# Design review of an antibody Fv against YojE

Target, YojE from Bacillaceae: MDYQHLLTEYRKLWNNRQLEESNLLNSEETLKEAIRRELLDENSHPRVRKGKYEKFYTASKRLLASSLKDSDKTSLLEIYVEIMENL

Starting Fv: VH: QVQLQQSGPRLVRPSQTLSLTCAISGDSDESQPLIYSWIRQSPSRGLEWLGRTNMNFPGSDDYAVSVKSRITVNPDTSRNQFTLQLNSVTPEDTALYYCARLVKRQRSFYYYFKYWGQGTLVTVSS VL: QSALTQPASVSGSPGQSITISCTGTSSDTGITNYVSWYQQHPDKAPKVLLYEVSKRPSGVSSRFSGSKSGNTASLTISGLQAEDQADYHCSSKAGLRTWVFGGGTKLTVL

Co-folded model of the target and the binder:
């Protein structure tokens, strides 16, 4: 699993949105933390946060609609599934 | 906290299916995923991870390449247990079999095998 | 074929420090923050000593410490005691949801 490459591809899904990178986190940790925050809707106010299953559905649709390579879509989806199992 | 109690036959004939059960009890930390594995140990191979299951996501299993064609790990949430099935066994499958639970720190992604069953020595011989 | 290489045996005298290595391949099973270490006394199940390279669970002596550098993780036991005589296993992640163990190291306390 090439997490540096997948983190680059993940950022493309967000159209110029910047993910906070930290020298304290490697590429795997950065990617997985970003996906965890996405699925928990942590950037939204707590009172209006969407549920993790709705977020997973939306993330899957975004991934399928993207221009990423099919192998990268598959790898990212596997990581989304792994993170869902941890929530 | 969590206790893992194993059961199953100790002698299996070649070509048959090895079946073991791991029953789960004790206080659960609700923040932890319900991820469980089978691991076996032999003098020649040491500890060998075989597969995992997630009790909250049946059918979301992963297996070691060496056994992937012959193994199934099945959760049984109604009985709070999970099973190992290993088909078409040979004497090479003789080993001490363990079940174990994976845990992690809060907000970490790094799992480790914190809770282990007592072990079941399974002999495959004709 | 263990993807993690450990010495088959190590030995030390009471009071000494010893180090057990765990080396992965550079391409398939690298040493990462998934490294954990297990102690196994005869006829007992393995017991976790360290996780995330160097973190100790509650109840594990501070005599046990861990580190990694490059593709090698190390378990160091300081102030060696007779009850430290056991087998020691490292483990790491092999894939997204798959795991490997080292071949194990028998520690003898002389």

The site was mostly helical and rich in glutamate, spanning target Asn26 to Arg36 and Glu78 to Asn86. All structures and shifts in binding came from computation, not experiment. Numbering is sequential along each chain, and binder residues are marked VH or VL.

Initially, VH Arg52 and VL Arg97 formed salt bridges with target Glu85, VH Arg107 with target Glu33, and VL Lys93 with target Glu82. In CDR-H3, VH Phe109 lay against target Lys32, Glu33 and Ile83, while VH Tyr110 and VH Tyr111 hydrogen-bonded to target Glu29 and Asn86, respectively. Each variant was compared with its parent, the best design so far, and replaced it only by ranking higher.

1. VH Arg52Ile, VH Tyr110Asn and VL Arg97Lys together gave a large predicted loss. Both arginines had paired with target Glu85, and the tyrosine had bonded to target Glu29. The variant could not be placed reliably on the target. Weaker pairing with these glutamates was a plausible cause, though no single change could be blamed.

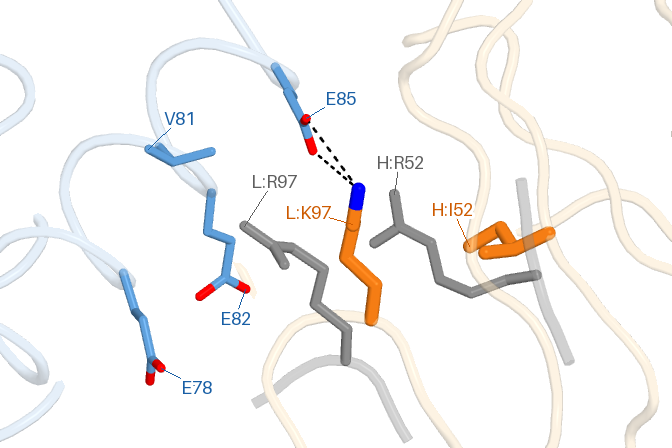
VL Arg97Lys and VH Arg52Ile, with old side chains gray, new ones orange, and target Glu78, Val81, Glu82 and Glu85 blue. Only one of the repeated predictions is pictured each time, with dashes for its possible hydrogen bonds; the text counts only contacts that most of the models share.

2. VH Tyr110Gly ranked lower than the parent. The tyrosine had rested on target Glu29 and hydrogen-bonded to it, whereas glycine made no lasting contact. Neighbouring VH Phe109 also lost its packing against target Glu33, suggesting that the ring both held the target and helped shape the loop.

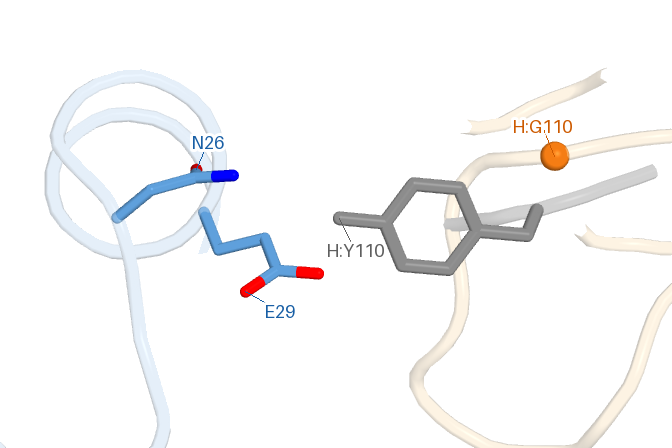
VH Tyr110Gly beside target Asn26 and Glu29.

3. VH Phe57Tyr left predicted affinity about the same. Phenylalanine had lain against target Met84 and Glu85. Tyrosine kept the latter contact and hydrogen-bonded to the backbone of target Met84, a bond that may only have repaid the cost of taking its hydroxyl out of water.

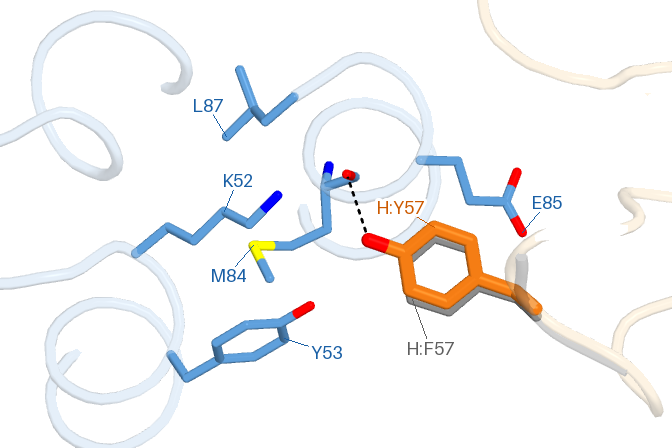
VH Phe57Tyr with target Lys52, Tyr53, Met84, Glu85 and Leu87.

4. VH Asn54Arg was predicted to weaken binding. Asparagine had only grazed target Glu85, while arginine hydrogen-bonded to the backbone of target Glu85 and Leu87. However, VH Asp62 came close to the like-charged target Glu85, VL Tyr34 lost its bond to target Glu28, and VL Leu96 came off target Glu82. These costs may have outweighed the new bonds.

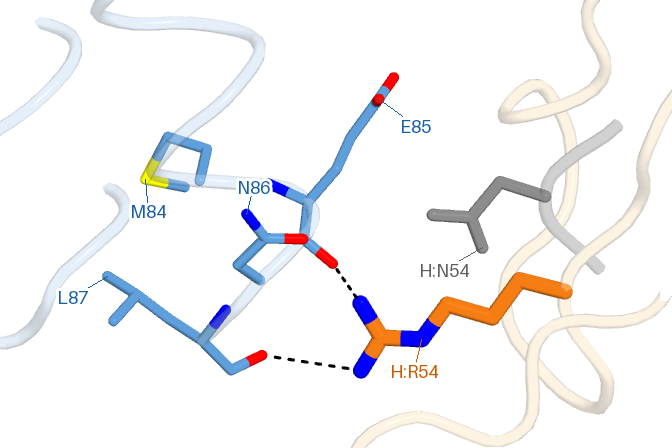
VH Asn54Arg alongside target Met84 to Leu87.

5. VL Tyr34Ser was predicted to strengthen binding, and the variant became the parent. Tyrosine had hydrogen-bonded to target Glu28 and Lys32, while serine had no stable partner. VL Arg97 gained packing against target Glu82, but VH Arg107 lost its salt bridge and packing around target Asn86 thinned. The contacts did not readily explain the gain, though a smaller residue may have let the Fv settle differently.

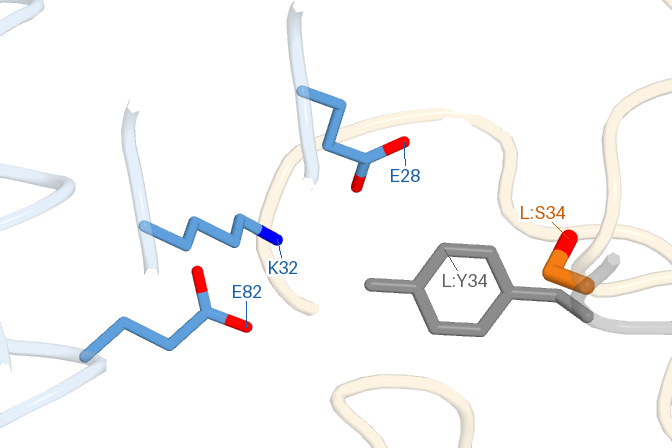
VL Tyr34Ser with target Glu28, Lys32 and Glu82.

6. With VH Val103Gly, VH Lys104Gln and VL Ile31Ser, predicted affinity rose, and all three were carried forward. VH position 103 stayed out of contact, and VH Gln104 merely brushed target Asn86, where lysine had packed. VL Ser31 gained a backbone hydrogen bond to target Asn26, which VH Tyr110 now also bonded. VH Phe109 reached target Arg36, and VL Lys93 switched its salt bridge from target Glu82 to Glu28. Fuller engagement of this stretch probably helped, but the credit could not be divided.

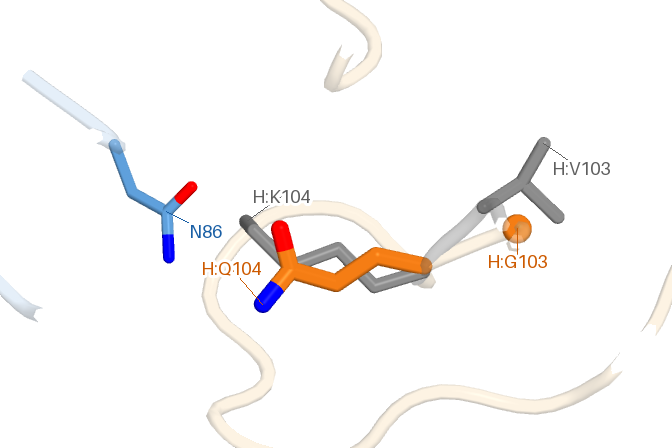
VH Lys104Gln and VH Val103Gly with target Asn86.

7. Combining VH Arg105Pro, VL Asn33Leu and VL Leu96Ile made predicted affinity fall steeply. VL Leu33 could not keep asparagine's hydrogen bond to target Glu29, although VL Ile96 retained the packing on target Glu78, Ile79 and Glu82. VH Ser60 lost its bond to target Glu85, and VL Lys93 returned to target Glu82. VH position 105 made no stable contact either way, but proline may have constrained the loop.

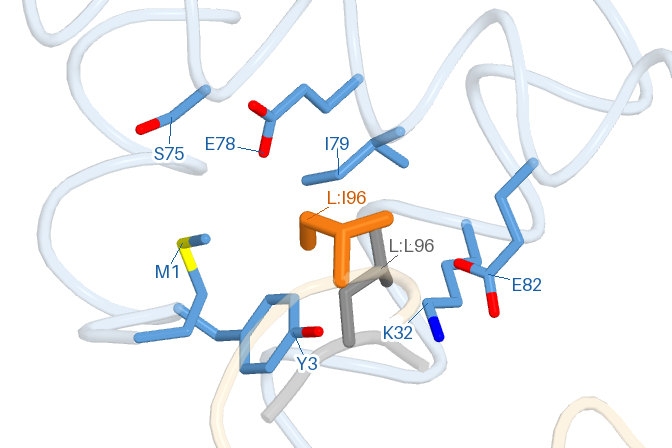
VL Leu96Ile among target Met1, Glu78, Ile79 and Glu82.

8. The VL Lys93Val variant was expected to be a much weaker binder. Lysine had formed a salt bridge with target Glu28 despite lying near target Lys32, and with valine no dependable binding arrangement emerged. The long, positive side chain apparently contributed much more than the nearby like charge cost.

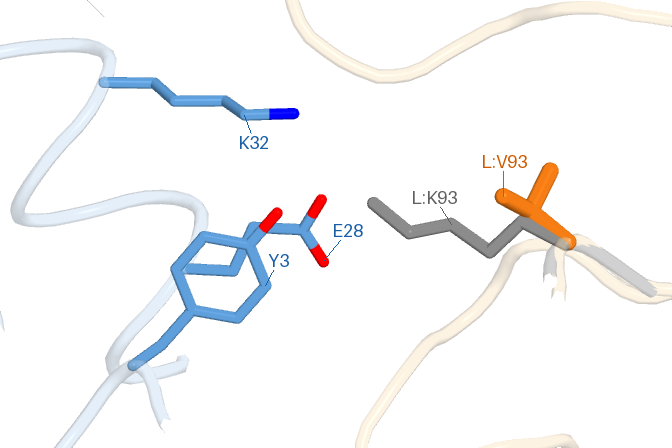
VL Lys93Val, laid onto the parent's pose, with target Tyr3, Glu28 and Lys32.

9. VL Leu96Arg brought a predicted loss. Leucine had lain across target Glu78, Ile79 and Glu82, while arginine packed against only the first, forming a salt bridge with it. VH Tyr110 also lost its bond to target Asn26. Although acidic, this patch seemed to reward nonpolar coverage more than an added ion pair.

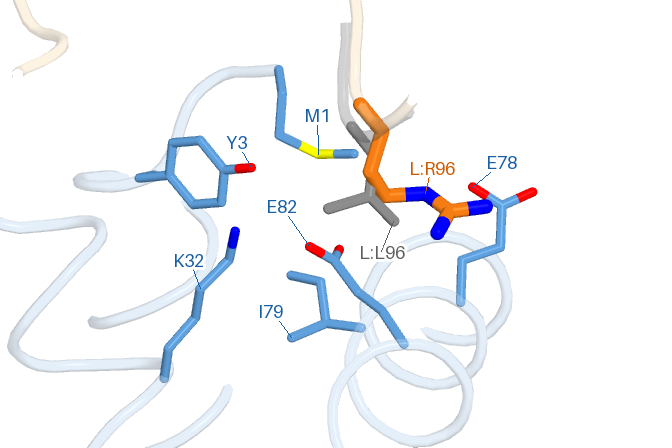
VL Leu96Arg with target Glu78, Ile79 and Glu82.

10. A variant carrying VH Tyr36Trp, VH Gly103Gln and VL Asn33Leu ranked about level with the parent and was not kept. Neither VH position engaged the target before or after. The bonds from VL Asn33 to target Glu29 and from VH Tyr110 to target Asn26 disappeared, perhaps offset by new ones from VL Asp28 and VL Thr29 to the backbone of target Met1. VL Leu33 was thus tolerable in at least this setting.

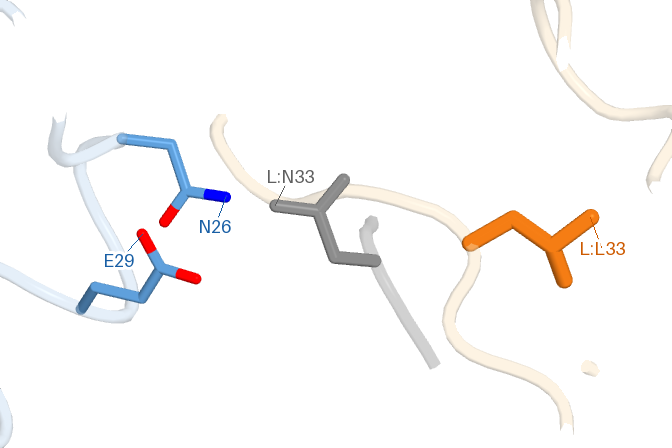
VL Asn33Leu with target Asn26 and Glu29.

11. VH Pro33Asn, VH Tyr110Arg and VH Tyr111Leu were together predicted to weaken binding greatly. The proline had only skimmed target Asn86, but VH Tyr110 had bonded to target Asn26 and Glu29, and VH Tyr111 to target Glu82 and Asn86. No trustworthy complex was obtained, and removing both tyrosines was the likeliest reason.

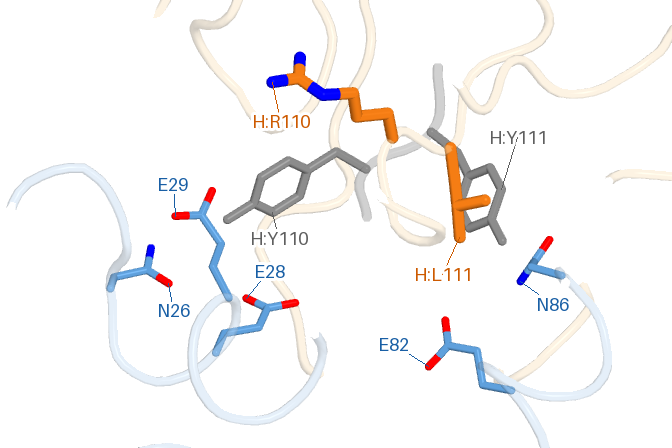
VH Tyr110Arg and VH Tyr111Leu with target Asn26, Glu29, Glu82 and Asn86.

12. The combination of VH Arg52Lys, VH Tyr110Phe and VL Ser31Lys ranked far lower. VH Lys52 scarcely reached target Glu85, the arginine's salt-bridge partner. VH Phe110 packed against target Glu28 and Glu29 without tyrosine's hydrogen bonds, and VL Lys31 lost the backbone bond to target Asn26. Polar contacts from VH Ser60 and VL Lys93 also lapsed. New CDR-L1 bonds to target Glu28 apparently could not make up for these losses.

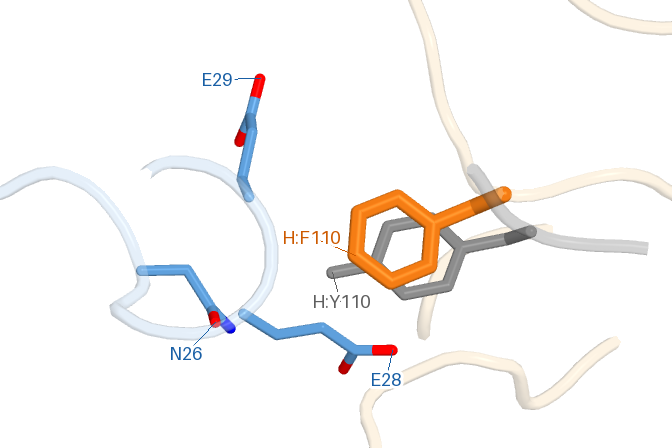
VH Tyr110Phe beside target Asn26, Glu28 and Glu29.

13. Predicted affinity fell sharply with VL Leu96Asp. The Fv adopted a different pose, in which aspartate contacted target Asn26 and hydrogen-bonded to target Ser27. Leucine's former seat lay between target Glu78 and Glu82, where another carboxylate would probably have been repelled while offering little nonpolar surface.

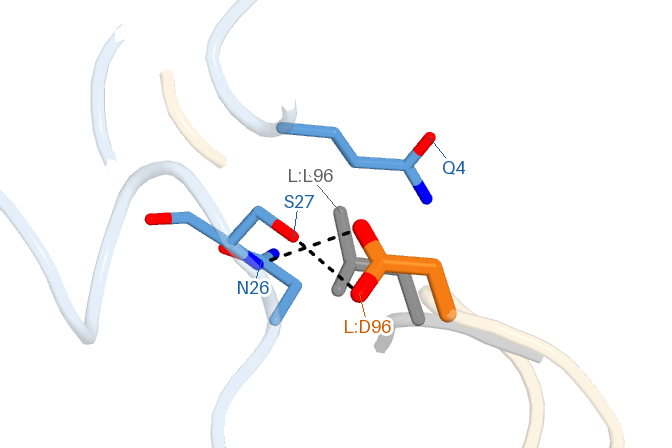
VL Leu96Asp with target Gln4, Asn26 and Ser27, the parent laid onto the new pose.

14. VH Phe57Tyr, VL Thr32Ile and VL Trp99Tyr produced a predicted gain, making this variant the parent. Either ring at VH position 57 rested on target Glu85. VL Ile32 gave up threonine's faint contact with target Glu28, and VL position 99 remained out of contact. VL Asp28 approached the like-charged target Glu28, and VH Tyr110 lost its bond to target Asn26, so the contacts did not explain the gain. VH Phe57Tyr alone had been neutral in an earlier parent.

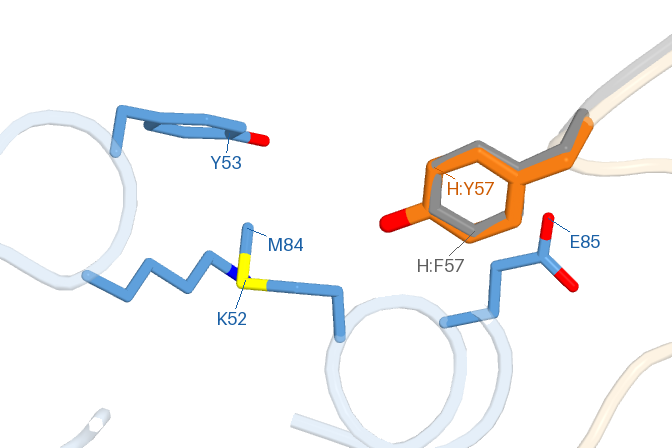
VH Phe57Tyr with target Lys52, Tyr53, Met84 and Glu85.

15. VH Arg107Trp led to a large predicted loss. The arginine had packed against target Arg36 and made a backbone hydrogen bond to it, while the variant had no reliable placement. Tryptophan offers the same backbone groups, so its rigid bulk, or the loss of positive charge near an acidic surface, may have been responsible.

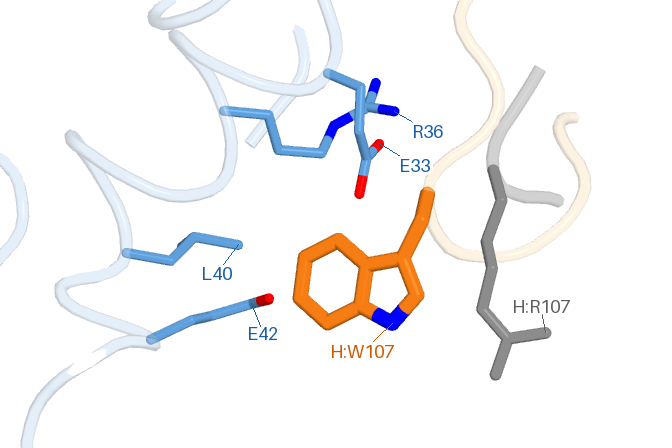
VH Arg107Trp with target Glu33, Arg36, Leu40 and Glu42.

16. With VH Asn54Arg, VH Arg107Glu and VH Tyr110Lys, the Fv was expected to be a far weaker binder. The changes replaced the partners of target Arg36 and Glu29 and repeated the unfavorable change of variant 4. The modelled complex was too uncertain to show new contacts, though an added glutamate probably suited this acidic site poorly.

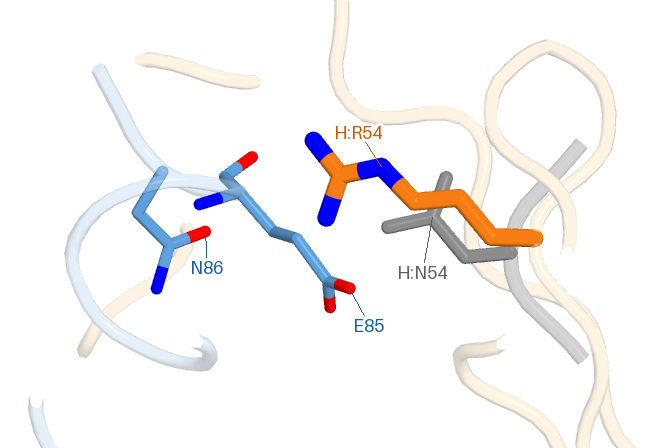
VH Asn54Arg, laid onto the parent's pose, with target Glu85 and Asn86.

17. VH Arg52Gln, VH Tyr57Ile and VH Tyr111Gly together ranked far below the parent. There, VH Arg52 had come to pair with target Glu82, VH Tyr57 lay on target Glu85, and VH Tyr111 bonded to target Glu82 and Asn86. The variant found no well-defined position, plausibly because so much of the hold on one helix was altered at once.

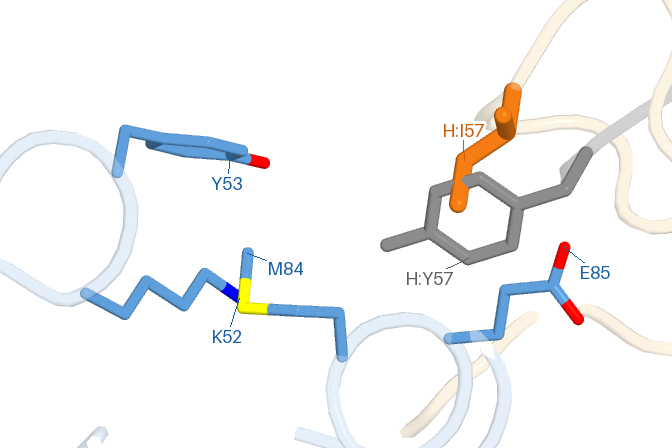
VH Tyr57Ile with target Lys52, Tyr53, Met84 and Glu85.

18. For VH Asn54Arg, VH Gln104Tyr and VH Tyr110Arg, the predicted loss was large. The first two positions had only lightly touched target Glu85 and Asn86, whereas VH Tyr110 had packed against and bonded to target Glu29. New contacts could not be assigned with confidence. Earlier single changes pointed to VH positions 54 and 110 as likely contributors.

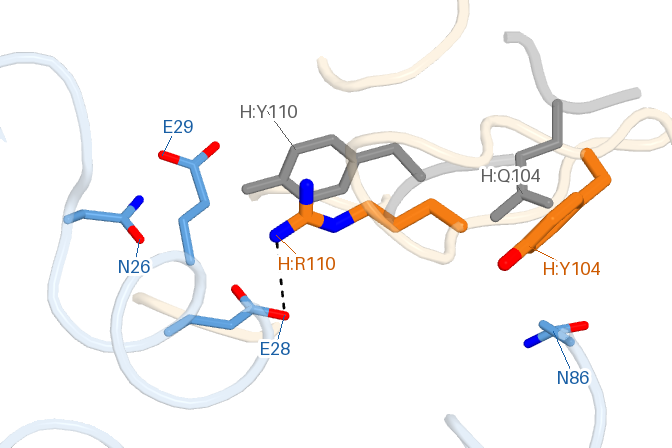
VH Tyr110Arg and VH Gln104Tyr with target Asn26, Glu28, Glu29 and Asn86.

Variant 14 was the best design overall, ranking far above the start with a confidently predicted interface. It carried VH Phe57Tyr, Val103Gly and Lys104Gln, together with VL Ile31Ser, Thr32Ile, Tyr34Ser and Trp99Tyr.

Final Fv: VH: QVQLQQSGPRLVRPSQTLSLTCAISGDSDESQPLIYSWIRQSPSRGLEWLGRTNMNYPGSDDYAVSVKSRITVNPDTSRNQFTLQLNSVTPEDTALYYCARLGQRQRSFYYYFKYWGQGTLVTVSS VL: QSALTQPASVSGSPGQSITISCTGTSSDTGSINSVSWYQQHPDKAPKVLLYEVSKRPSGVSSRFSGSKSGNTASLTISGLQAEDQADYHCSSKAGLRTYVFGGGTKLTVL

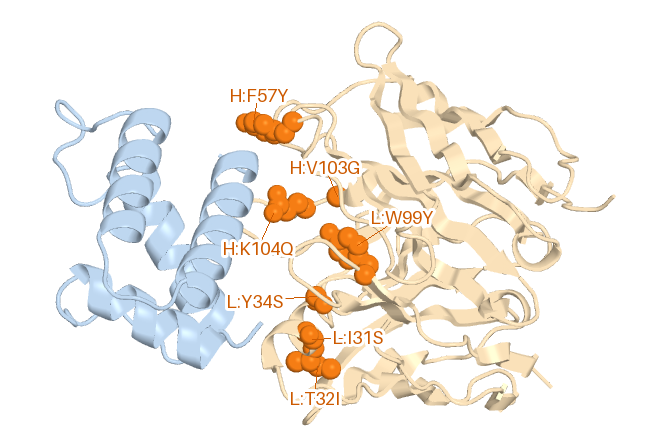
The final complex, with the target pale blue, the binder pale orange, and side chains that differ from the start as orange spheres.

The predictions favored a binder that met YojE's glutamates with well-placed positive charges and tyrosines, supported by nonpolar packing. Single changes gave the clearest support for lysine at VL 93 facing target Glu28, arginine at VH 107 against target Arg36, tyrosine at VH 110 on target Glu29, and leucine at VL 96 across target Glu78, Ile79 and Glu82. The final interface also used VH Arg52 and VL Arg97 for salt bridges around target Glu82 and Glu85, VH Tyr57 and VH Phe109 for aromatic packing, and VH Ser60, VH Tyr111 and VL Asn33 for hydrogen bonds, though their individual importance was less certain.

Predicted gains came mostly from changes around these contacts, with a small serine at VL 34 the only one to help in isolation. The predictions disfavored a charge of either sign at VL 96, arginine at VH 54, tryptophan at VH 107, valine at VL 93, and every variant that replaced VH Arg52 or VH Tyr110. Even on this acidic surface, they favored keeping the existing salt bridges and packing over simply adding positive charge.